Interviewer: The target is a fibronectin type III domain-containing protein from Streptosporangiales: MTALAPRALKVTADQGALVELRWTLPADARRYPVVLQRSPVKKGEQAITALTQGTTSTRVAGLDPDAGYCFLVGVPLRISESTTVAWSKPTCIRGAVARSAQ

The starting nanobody, numbered sequentially along its chain: QVKLEESGGGLVQAGGSLRLSCAASGSVSDIQALGWFRQAPGKEREFVADIFFVDGNIYYADSVKGRFTIYRDNYKNTVYLQMNSLKPEDTAVYYCNALLLSTLKDYWGQGTQVTVSS

This is the structural model for those sequences.
Amino acid sequence: MTALAPRALKVTADQGALVELRWTLPADARRYPVVLQRSPVKKGEQAITALTQGTTSTRVAGLDPDAGYCFLVGVPLRISESTTVAWSKPTCIRGAVARSAQ
Amino acid sequence: QVKLEESGGGLVQAGGSLRLSCAASGSVSDIQALGWFRQAPGKEREFVADIFFVDGNIYYADSVKGRFTIYRDNYKNTVYLQMNSLKPEDTAVYYCNALLLSTLKDYWGQGTQVTVSS
């Protein structure tokens, strides 16, 4: 499971309301779709964005330029009795601190 | 909430075919993937096949590749599982499964029995 998690998630540009993220995928993970999770989100906003198979970068818009955020990228896996997401380590901006993944 | 309604199960002889259907209703815009798991008596539930809605990519368990085909109606939130060359080991309750984007958790239909006799 962890072997398929996206790696090296980093912020490559931060323009306040717009942030660019990049990551790498293990070779065996490239055939799976990708999801992005951001926190916090406002009431009614979706925390999770669906990305296409093999995606290694994205832009996140509509952020509050004065707020901190944390991001995770994951691969949803169908290898057990139910779906399990292989998540990256979090990366954060503007002083935000990631809570434990546990 | 998403509702999943399955149909198409039954009894068939080995080597035969069946087609299962699963229609999703309710909060369907939240569906990330729609597909099938199965559970044979005394075994844990296992993945069979699904379609991810973001890009249309299809995934199969190794045990069914080449024999089963999953496809989606372009205008409905319905997926079909065409099961060919059925074997007695395919006997199971087949559950429609939705992976919801907002929670990344599985939601389940009621199940439909498929029985393959020799």
């Amino acid at each position: 499971m962890t072997a398929l998690a996206p790696r090296a998630l980093k912020v490559t540009a931060d323009q306040g309301a717009l942030v660019e993220l990049r990551w790498t995928l293990p070779a065996d993970a490239r055939r799976y779709p990708v999801v992005l999770q951001r926190s916090p989100v406002k009431k009614g906003e979706q925390a999770i964005t669906a990305l296409t198979q093999g995606t290694t970068s994205t832009r996140v818009a509509g952020l509050d330029p004065d707020a901190g955020y944390c991001f995770l990228v994951g691969v949803p896996l169908r290898i057990s009795e139910s779906t399990t997401v292989a998540w990256s380590k979090p990366t954060c901006i503007r002083g935000a601190v990631a809570r434990s993944a546990q | 909430q998403v509702k999943l309604e399955e149909s198409g199960g039954g009894l068939v002889q080995a080597g035969g075919s069946l087609r299962l259907s699963c229609a999703a209703s309710g909060s369907v815009s939240d569906i990330q993937a729609l597909g099938w798991f199965r559970q044979a008596p005394g075994k844990e539930r296992e993945f069979v096949a699904d379609i991810f809605f973001v890009d249309g990519n299809i995934y199969y368990a190794d045990s069914v590749k080449g024999r089963f085909t999953i496809y989606r109606d372009n205008y409905k939130n319905t997926v079909y599982l065409q099961m060919n060359s059925l074997k007695p080991e395919d006997t199971a309750v087949y559950y429609c499964n939705a992976l919801l984007l907002s929670t990344l958790k599985d939601y389940w239909g009621q199940g439909t029995q498929v029985t393959v006799s020799s």

Designer: None of these binders has been made or tested; every structure and binding effect is a prediction.

Interviewer: The first round puts glutamine in place of the binder's Asp106, in CDR3. The aspartate forms a salt bridge with target Arg78, rests against Ser82 and hydrogen-bonds to Thr83. Does glutamine weaken the interaction?

Designer: Yes, it is predicted to weaken it greatly, leaving no reliable binding arrangement. Glutamine is neutral and longer, so it probably gives up the charge pairing and fits Thr83 less well. We keep the starting sequence as the working design.

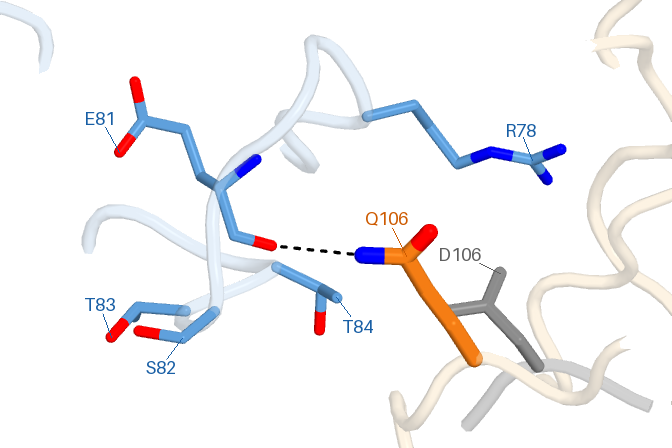
Glutamine in place of Asp106 near target Arg78, Ser82 and Thr83, with the old side chain gray, the new one orange and target residues blue. These views use one predicted model apiece and draw its polar contacts as dashes; the text follows the consensus of the predictions, so the two can differ.

Interviewer: In CDR2, Phe52 lies against target Pro33 and Pro76, while Phe53 makes no lasting contact. If the binder carried tryptophan in place of Phe52 and serine in place of Phe53, would binding get stronger?

Designer: Yes, predicted binding gets stronger, and both enter the working design. Trp52 keeps the prolines and also reaches target Arg78, while Ser53 stays out of contact. The binder's Gln32 now meets target Ala50, and its Tyr59 leaves target Arg31. A broader ring plausibly covers more of the site, but neither substitution can take the credit alone.

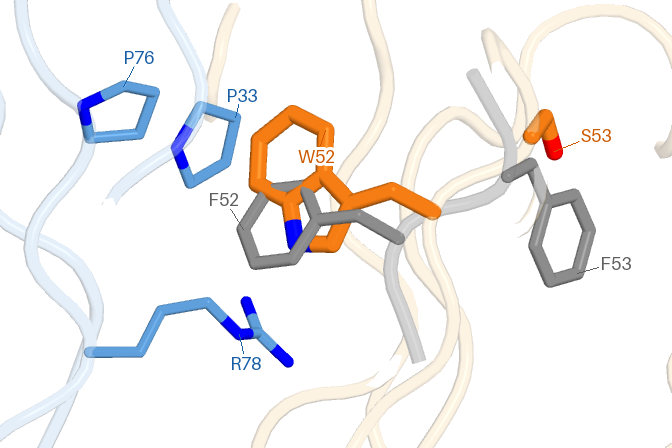
Tryptophan in place of Phe52 and serine in place of Phe53, with target Pro33, Pro76 and Arg78.

Interviewer: The binder's Ala33, in CDR1, only grazes target Arg78. So if I introduce methionine in place of Ala33, does binding go down?

Designer: Yes, it drops sharply in the prediction, and no dependable complex emerges. There may be too little room for a long side chain beside the arginine. Alanine stays.

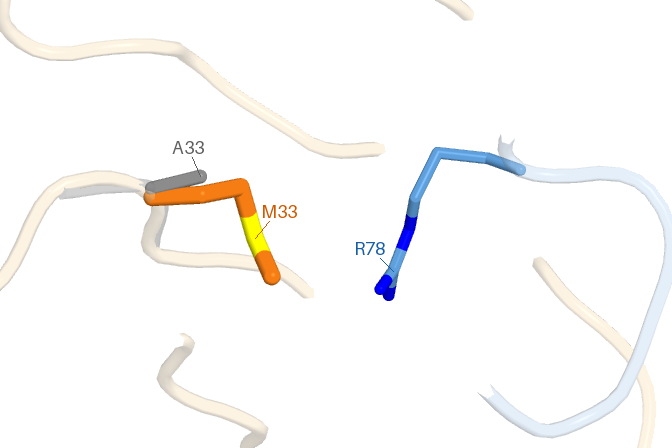
Methionine in place of Ala33, beside target Arg78.

Interviewer: In the working design, CDR2's Asp55 rests on target Thr52. Does serine in place of Asp55 weaken the interaction?

Designer: Yes, the predicted loss is large, with the binder's placement left uncertain. That modest contact doesn't explain so much damage, though aspartate might also help shape the loop. We keep it.

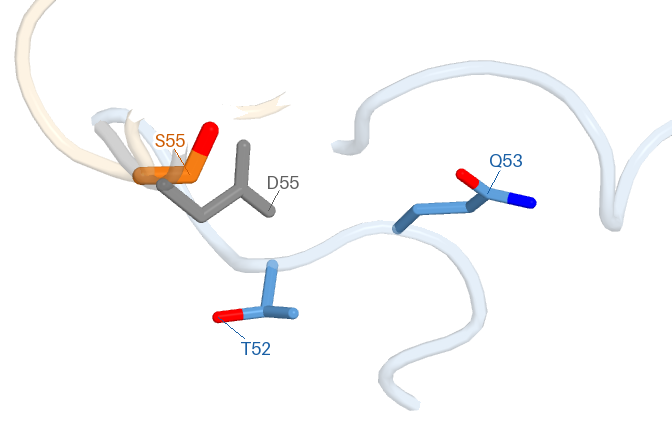
Serine in place of Asp55, near target Thr52 and Gln53.

Interviewer: Leu99 in CDR3 sits against target Thr83. If the binder carried isoleucine in place of Leu99, would binding get stronger?

Designer: No, it is expected to weaken greatly instead, and the binder finds no convincing position. The two are equally large and similarly greasy, but isoleucine branches closer to the backbone, so shape is the likely problem. Leucine stays.

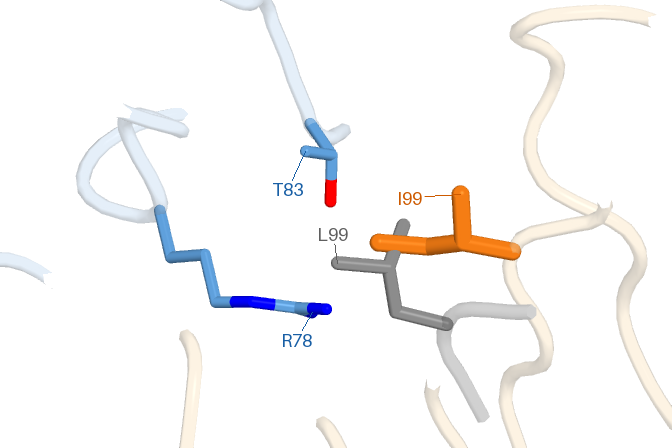
Isoleucine in place of Leu99, near target Arg78 and Thr83.

Interviewer: Back to the binder's Asp106, with its salt bridge to target Arg78 and hydrogen bonds to Thr83. If I introduce asparagine in place of Asp106, does binding go down?

Designer: Yes, predicted binding falls steeply, without a trustworthy arrangement, so we keep aspartate. Asparagine nearly matches its size and shape, which points to the negative charge as the missing ingredient.

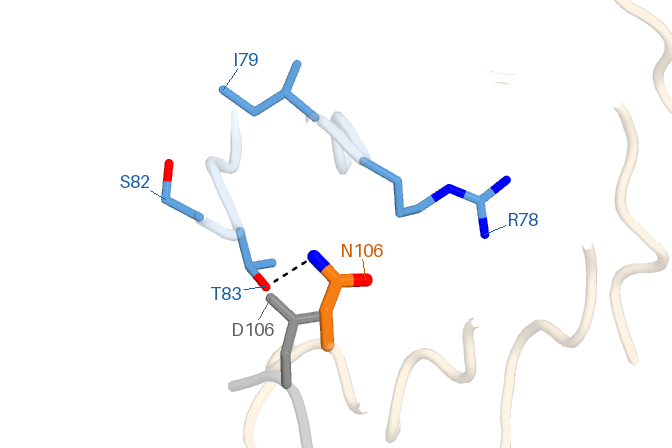
Asparagine in place of Asp106, near target Arg78, Ser82 and Thr83.

Interviewer: This round combines phenylalanine in place of Tyr59 with leucine in place of Asp106. The CDR2 tyrosine now touches target Pro33 and hydrogen-bonds to Gln53; the aspartate holds target Arg78 and Thr83. Does the pair weaken the interaction?

Designer: Yes, severely in the prediction, which yields no settled complex, and neither is kept. Phenylalanine lacks the hydroxyl and leucine lacks the charge. The earlier results at 106 suggest that losing aspartate could suffice, so we can't judge Phe59 separately.

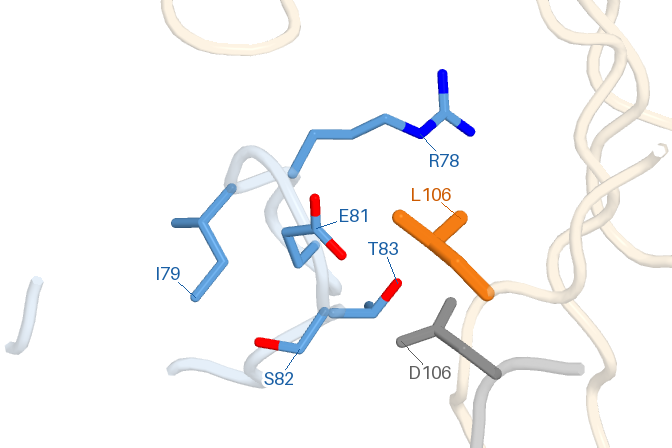
Leucine in place of Asp106, one of this round's substitutions, near target Arg78, Ser82 and Thr83.

Interviewer: Asp50, in CDR2, also lies against target Arg78 and forms a salt bridge with it. If the binder carried alanine in place of Asp50, would binding get stronger?

Designer: No, modelled binding becomes far weaker, and where the binder sits is unclear. Alanine removes both charge and reach, probably leaving the arginine poorly partnered on that side. Aspartate remains.

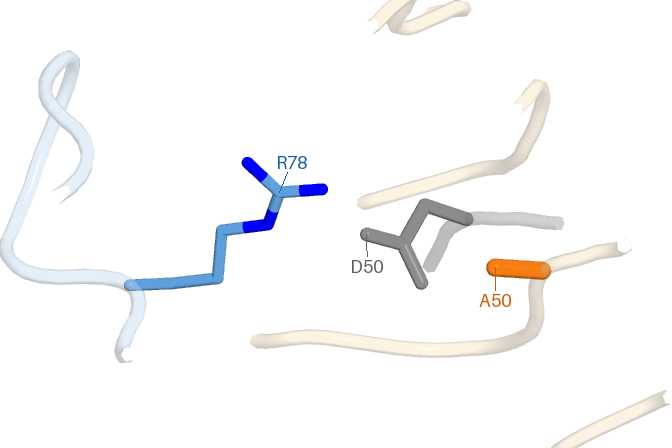
Alanine in place of Asp50, beside target Arg78.

Interviewer: So if I introduce glutamine in place of Asp50, offering target Arg78 an amide where it had a salt bridge, does binding go down?

Designer: Yes, the predicted drop is again large, with no credible docking, and we discard it. Glutamine can form hydrogen bonds, but polarity alone apparently doesn't replace the charge.

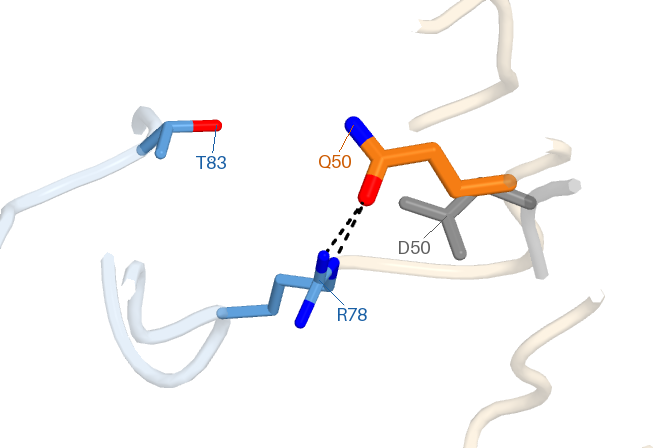
Glutamine in place of Asp50, near target Arg78 and Thr83.

Interviewer: Now take isoleucine in place of Leu99 together with glycine in place of Ser102, both in CDR3. The leucine contacts target Thr83, and the serine just brushes target Gln46 and Ile48. Does this weaken the interaction?

Designer: Yes, it is predicted to weaken greatly, and the complex is again unresolved. Isoleucine did that by itself, so we learn only that glycine doesn't rescue it. Neither goes forward.

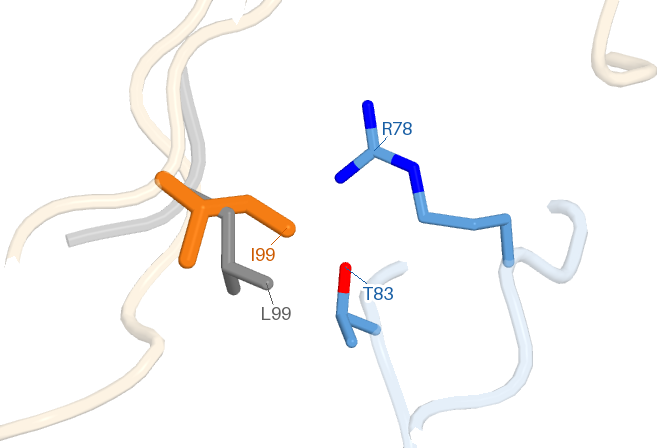
Isoleucine in place of Leu99, part of this round's pair, near target Arg78 and Thr83.

Interviewer: If the binder carried alanine in place of Leu99, a much smaller neighbor for target Thr83, would binding get stronger?

Designer: No, predicted binding weakens, though less than with isoleucine. Ala99 only skims target Arg78 and Thr83. The binder's Gln32 trades target Ala50 for hydrogen bonds to Gln46 and the Ile48 backbone, and its Asp50 fits less closely against the arginine. Underfilling this space seems less disruptive than filling it with a different shape. We keep leucine.

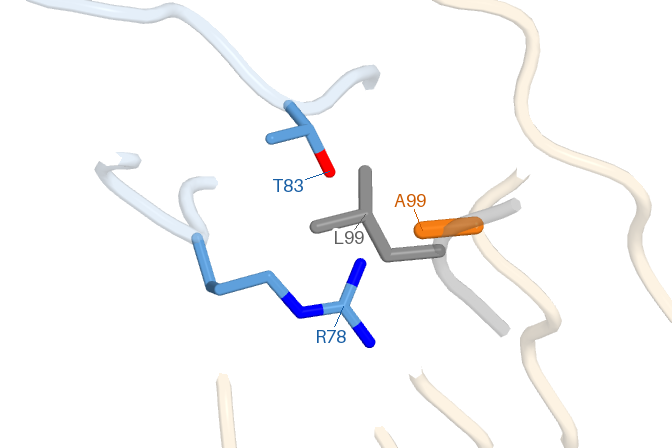
Alanine in place of Leu99, near target Arg78 and Thr83.

Interviewer: Asn97, at the base of CDR3, hydrogen-bonds to target Arg78. If I introduce tryptophan in place of Asn97, does binding go down?

Designer: Yes, it drops heavily in the prediction, with no well-defined complex. The bulky ring lacks asparagine's hydrogen-bond-accepting oxygen and probably crowds the arginine. Asparagine stays.

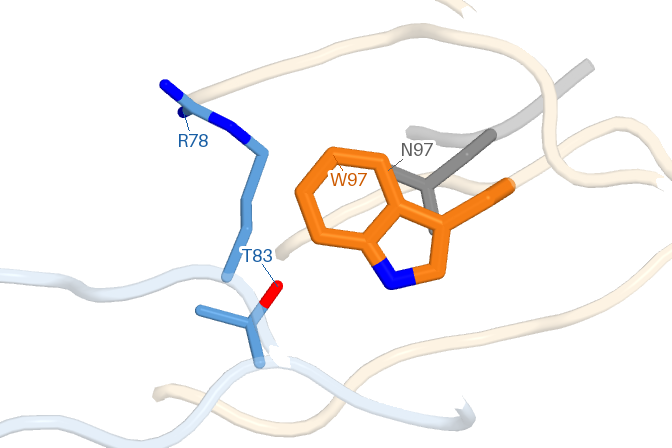
Tryptophan in place of Asn97, near target Arg78 and Thr83.

Interviewer: The binder's Trp52 spans target Pro33, Pro76 and Arg78. Does methionine in place of Trp52 weaken the interaction?

Designer: Yes, a large loss is predicted, and the binder has no dependable position. Both phenylalanine and tryptophan support a complex here, so the prolines probably want a flat aromatic face, which flexible methionine can't supply. We retain tryptophan.

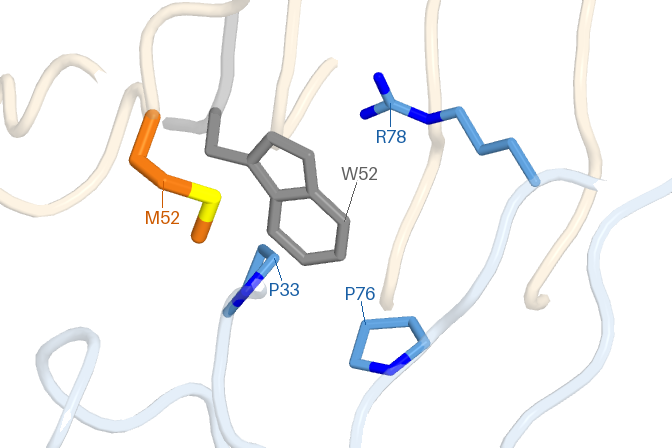
Methionine in place of Trp52, with target Pro33, Pro76 and Arg78.

Interviewer: Return to Asn97 and its hydrogen bond with target Arg78. If the binder carried lysine in place of Asn97, would binding get stronger?

Designer: No, it is expected to be far weaker, with no reliable placement, so lysine is dropped. Its positive charge would sit beside the arginine's. Taken with tryptophan, this suggests the position needs a compact hydrogen-bond acceptor.

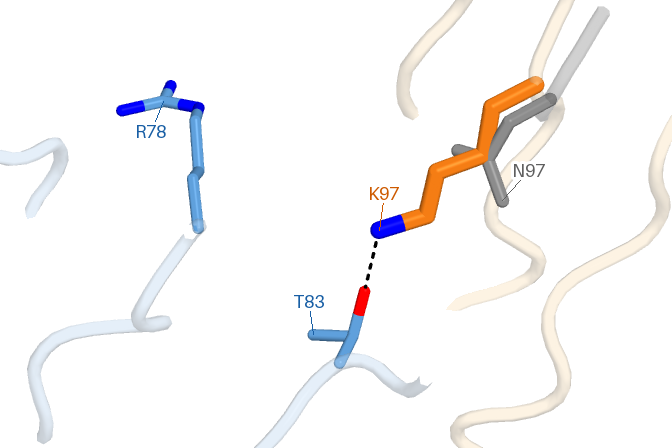
Lysine in place of Asn97, near target Arg78 and Thr83.

Interviewer: Val28, in CDR1, has no persistent contact with the target. So if I introduce threonine in place of Val28, does binding go down?

Designer: No, predicted binding goes up, and Thr28 joins the working design. It makes no lasting contact either, so the interface doesn't explain the gain. A polar group of similar shape might simply suit the loop better.

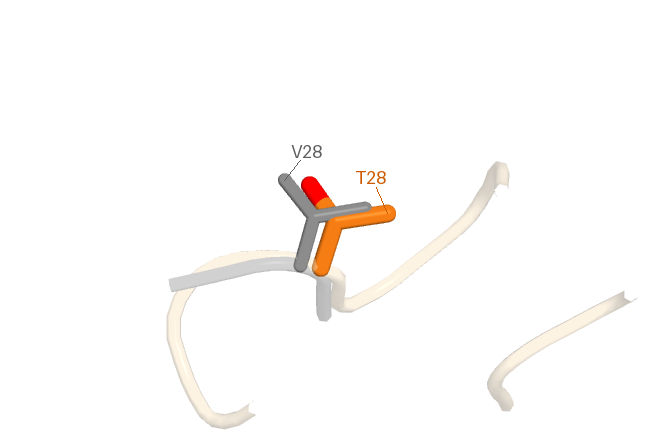
Threonine in place of Val28, with no target residue close enough to be drawn.

Interviewer: Also in CDR1, Gln32 leans on target Ala50. Does phenylalanine in place of Gln32 weaken the interaction?

Designer: No, the predicted interaction tightens greatly, and we carry Phe32 forward. Its ring keeps target Ala50 and adds Pro33 and Val35. The binder's Val54 also gains target Pro33 and Thr52, while its Tyr59 loses that proline. This nonpolar patch probably suits an aromatic ring much better than an amide, which prefers water or hydrogen-bond partners.

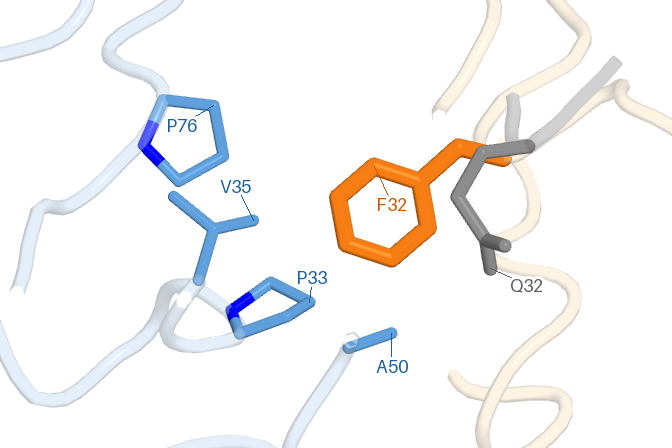
Phenylalanine in place of Gln32, with target Pro33, Val35, Ala50 and Pro76.

Interviewer: The binder's Tyr59 now rests on target Arg31, and its Ser102 lightly touches target Gln46 and Ile48. With tryptophan in place of Tyr59 and isoleucine in place of Ser102, would binding get stronger?

Designer: No, predicted binding stays about the same, so the working design is unchanged. Trp59 lies on the same arginine, and Ile102 only grazes target Ile48. The extra bulk seems to find little new surface, although opposing effects could be cancelling.

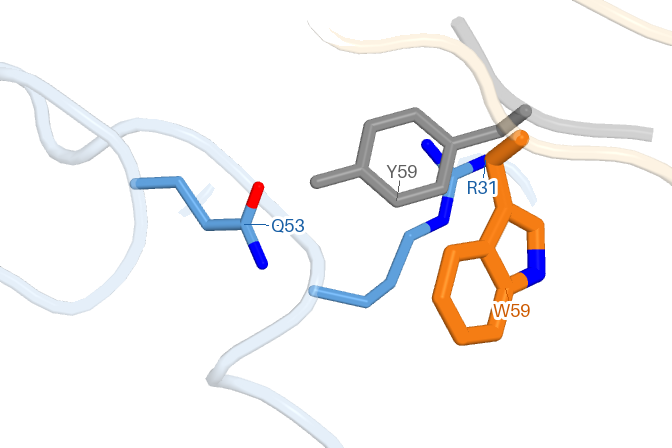
Tryptophan in place of Tyr59, one of this round's substitutions, near target Arg31 and Gln53.

Interviewer: The binder's Asp50 still has its salt bridge to target Arg78. If I introduce methionine in place of Asp50, does binding go down?

Designer: Yes, it drops in the prediction, and aspartate stays. Met50 hardly reaches the arginine, and the binder's Arg45 loses its hold on target Glu81. Every neutral replacement tried here does worse, which argues for the charge. This loss is milder than with alanine or glutamine, but the working design has changed since those rounds, so methionine isn't necessarily the better substitute.

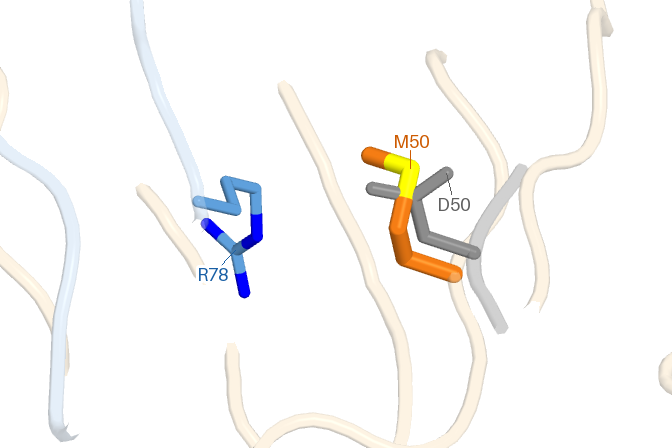
Methionine in place of Asp50, beside target Arg78.

Interviewer: Leu101 in CDR3 covers target Ile48 and Ala50. Does glycine in place of Leu101 weaken the interaction?

Designer: Yes, modelled binding weakens, so we keep leucine. Gly101 makes only glancing contact with target Gln46 and Ile48. The binder's Phe32 shifts toward target Ile48 and Thr49 and loses Pro33. Removing the side chain probably opens a hydrophobic gap that the ring only partly fills.

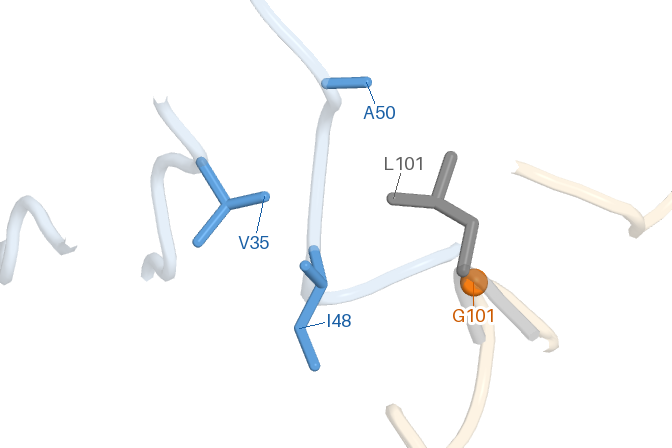
Glycine in place of Leu101, near target Val35, Ile48 and Ala50.

Interviewer: Which design comes out best overall?

Designer: The one carrying Thr28, Phe32, Trp52 and Ser53. It is predicted to bind far better than the start, with a confidently modelled interface: QVKLEESGGGLVQAGGSLRLSCAASGSTSDIFALGWFRQAPGKEREFVADIWSVDGNIYYADSVKGRFTIYRDNYKNTVYLQMNSLKPEDTAVYYCNALLLSTLKDYWGQGTQVTVSS

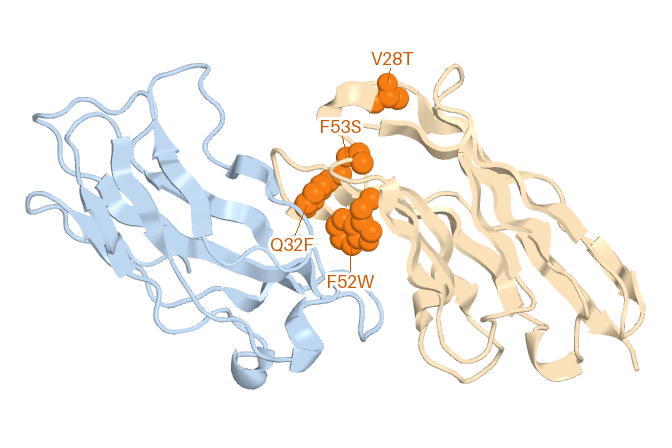
The whole final complex, with the target pale blue, the binder pale orange and side chains that differ from the start as orange spheres.

Interviewer: What does this target want from a binder?

Designer: The predictions favor a close-fitting, acidic setting for target Arg78. The binder supplies salt bridges from Asp50 and Asp106, a hydrogen bond from Asn97, and aromatic walls from Phe37, Phe47 and Trp52, with Ala33 staying small. Asp106 also hydrogen-bonds to target Thr83, against which leucine at binder position 99 fits best among the residues tried.

They also favor covering the target's nonpolar surface: an aromatic at binder position 52 over Pro33 and Pro76, phenylalanine at 32 over Pro33, Val35 and Ala50, and leucine at 101 over Ile48 and Ala50. The binder's Leu104 extends that cover to target Val85 and Trp87, though no round varies it. Asp55 is worth keeping beside target Thr52 and Gln53, and Thr28 helps for reasons the contacts don't reveal.

The predictions argue against neutralizing any of those aspartates, putting bulk at binder positions 33 or 97, placing a positive charge at 97, reshaping or trimming the leucines at 99 and 101, or giving up the ring at 52.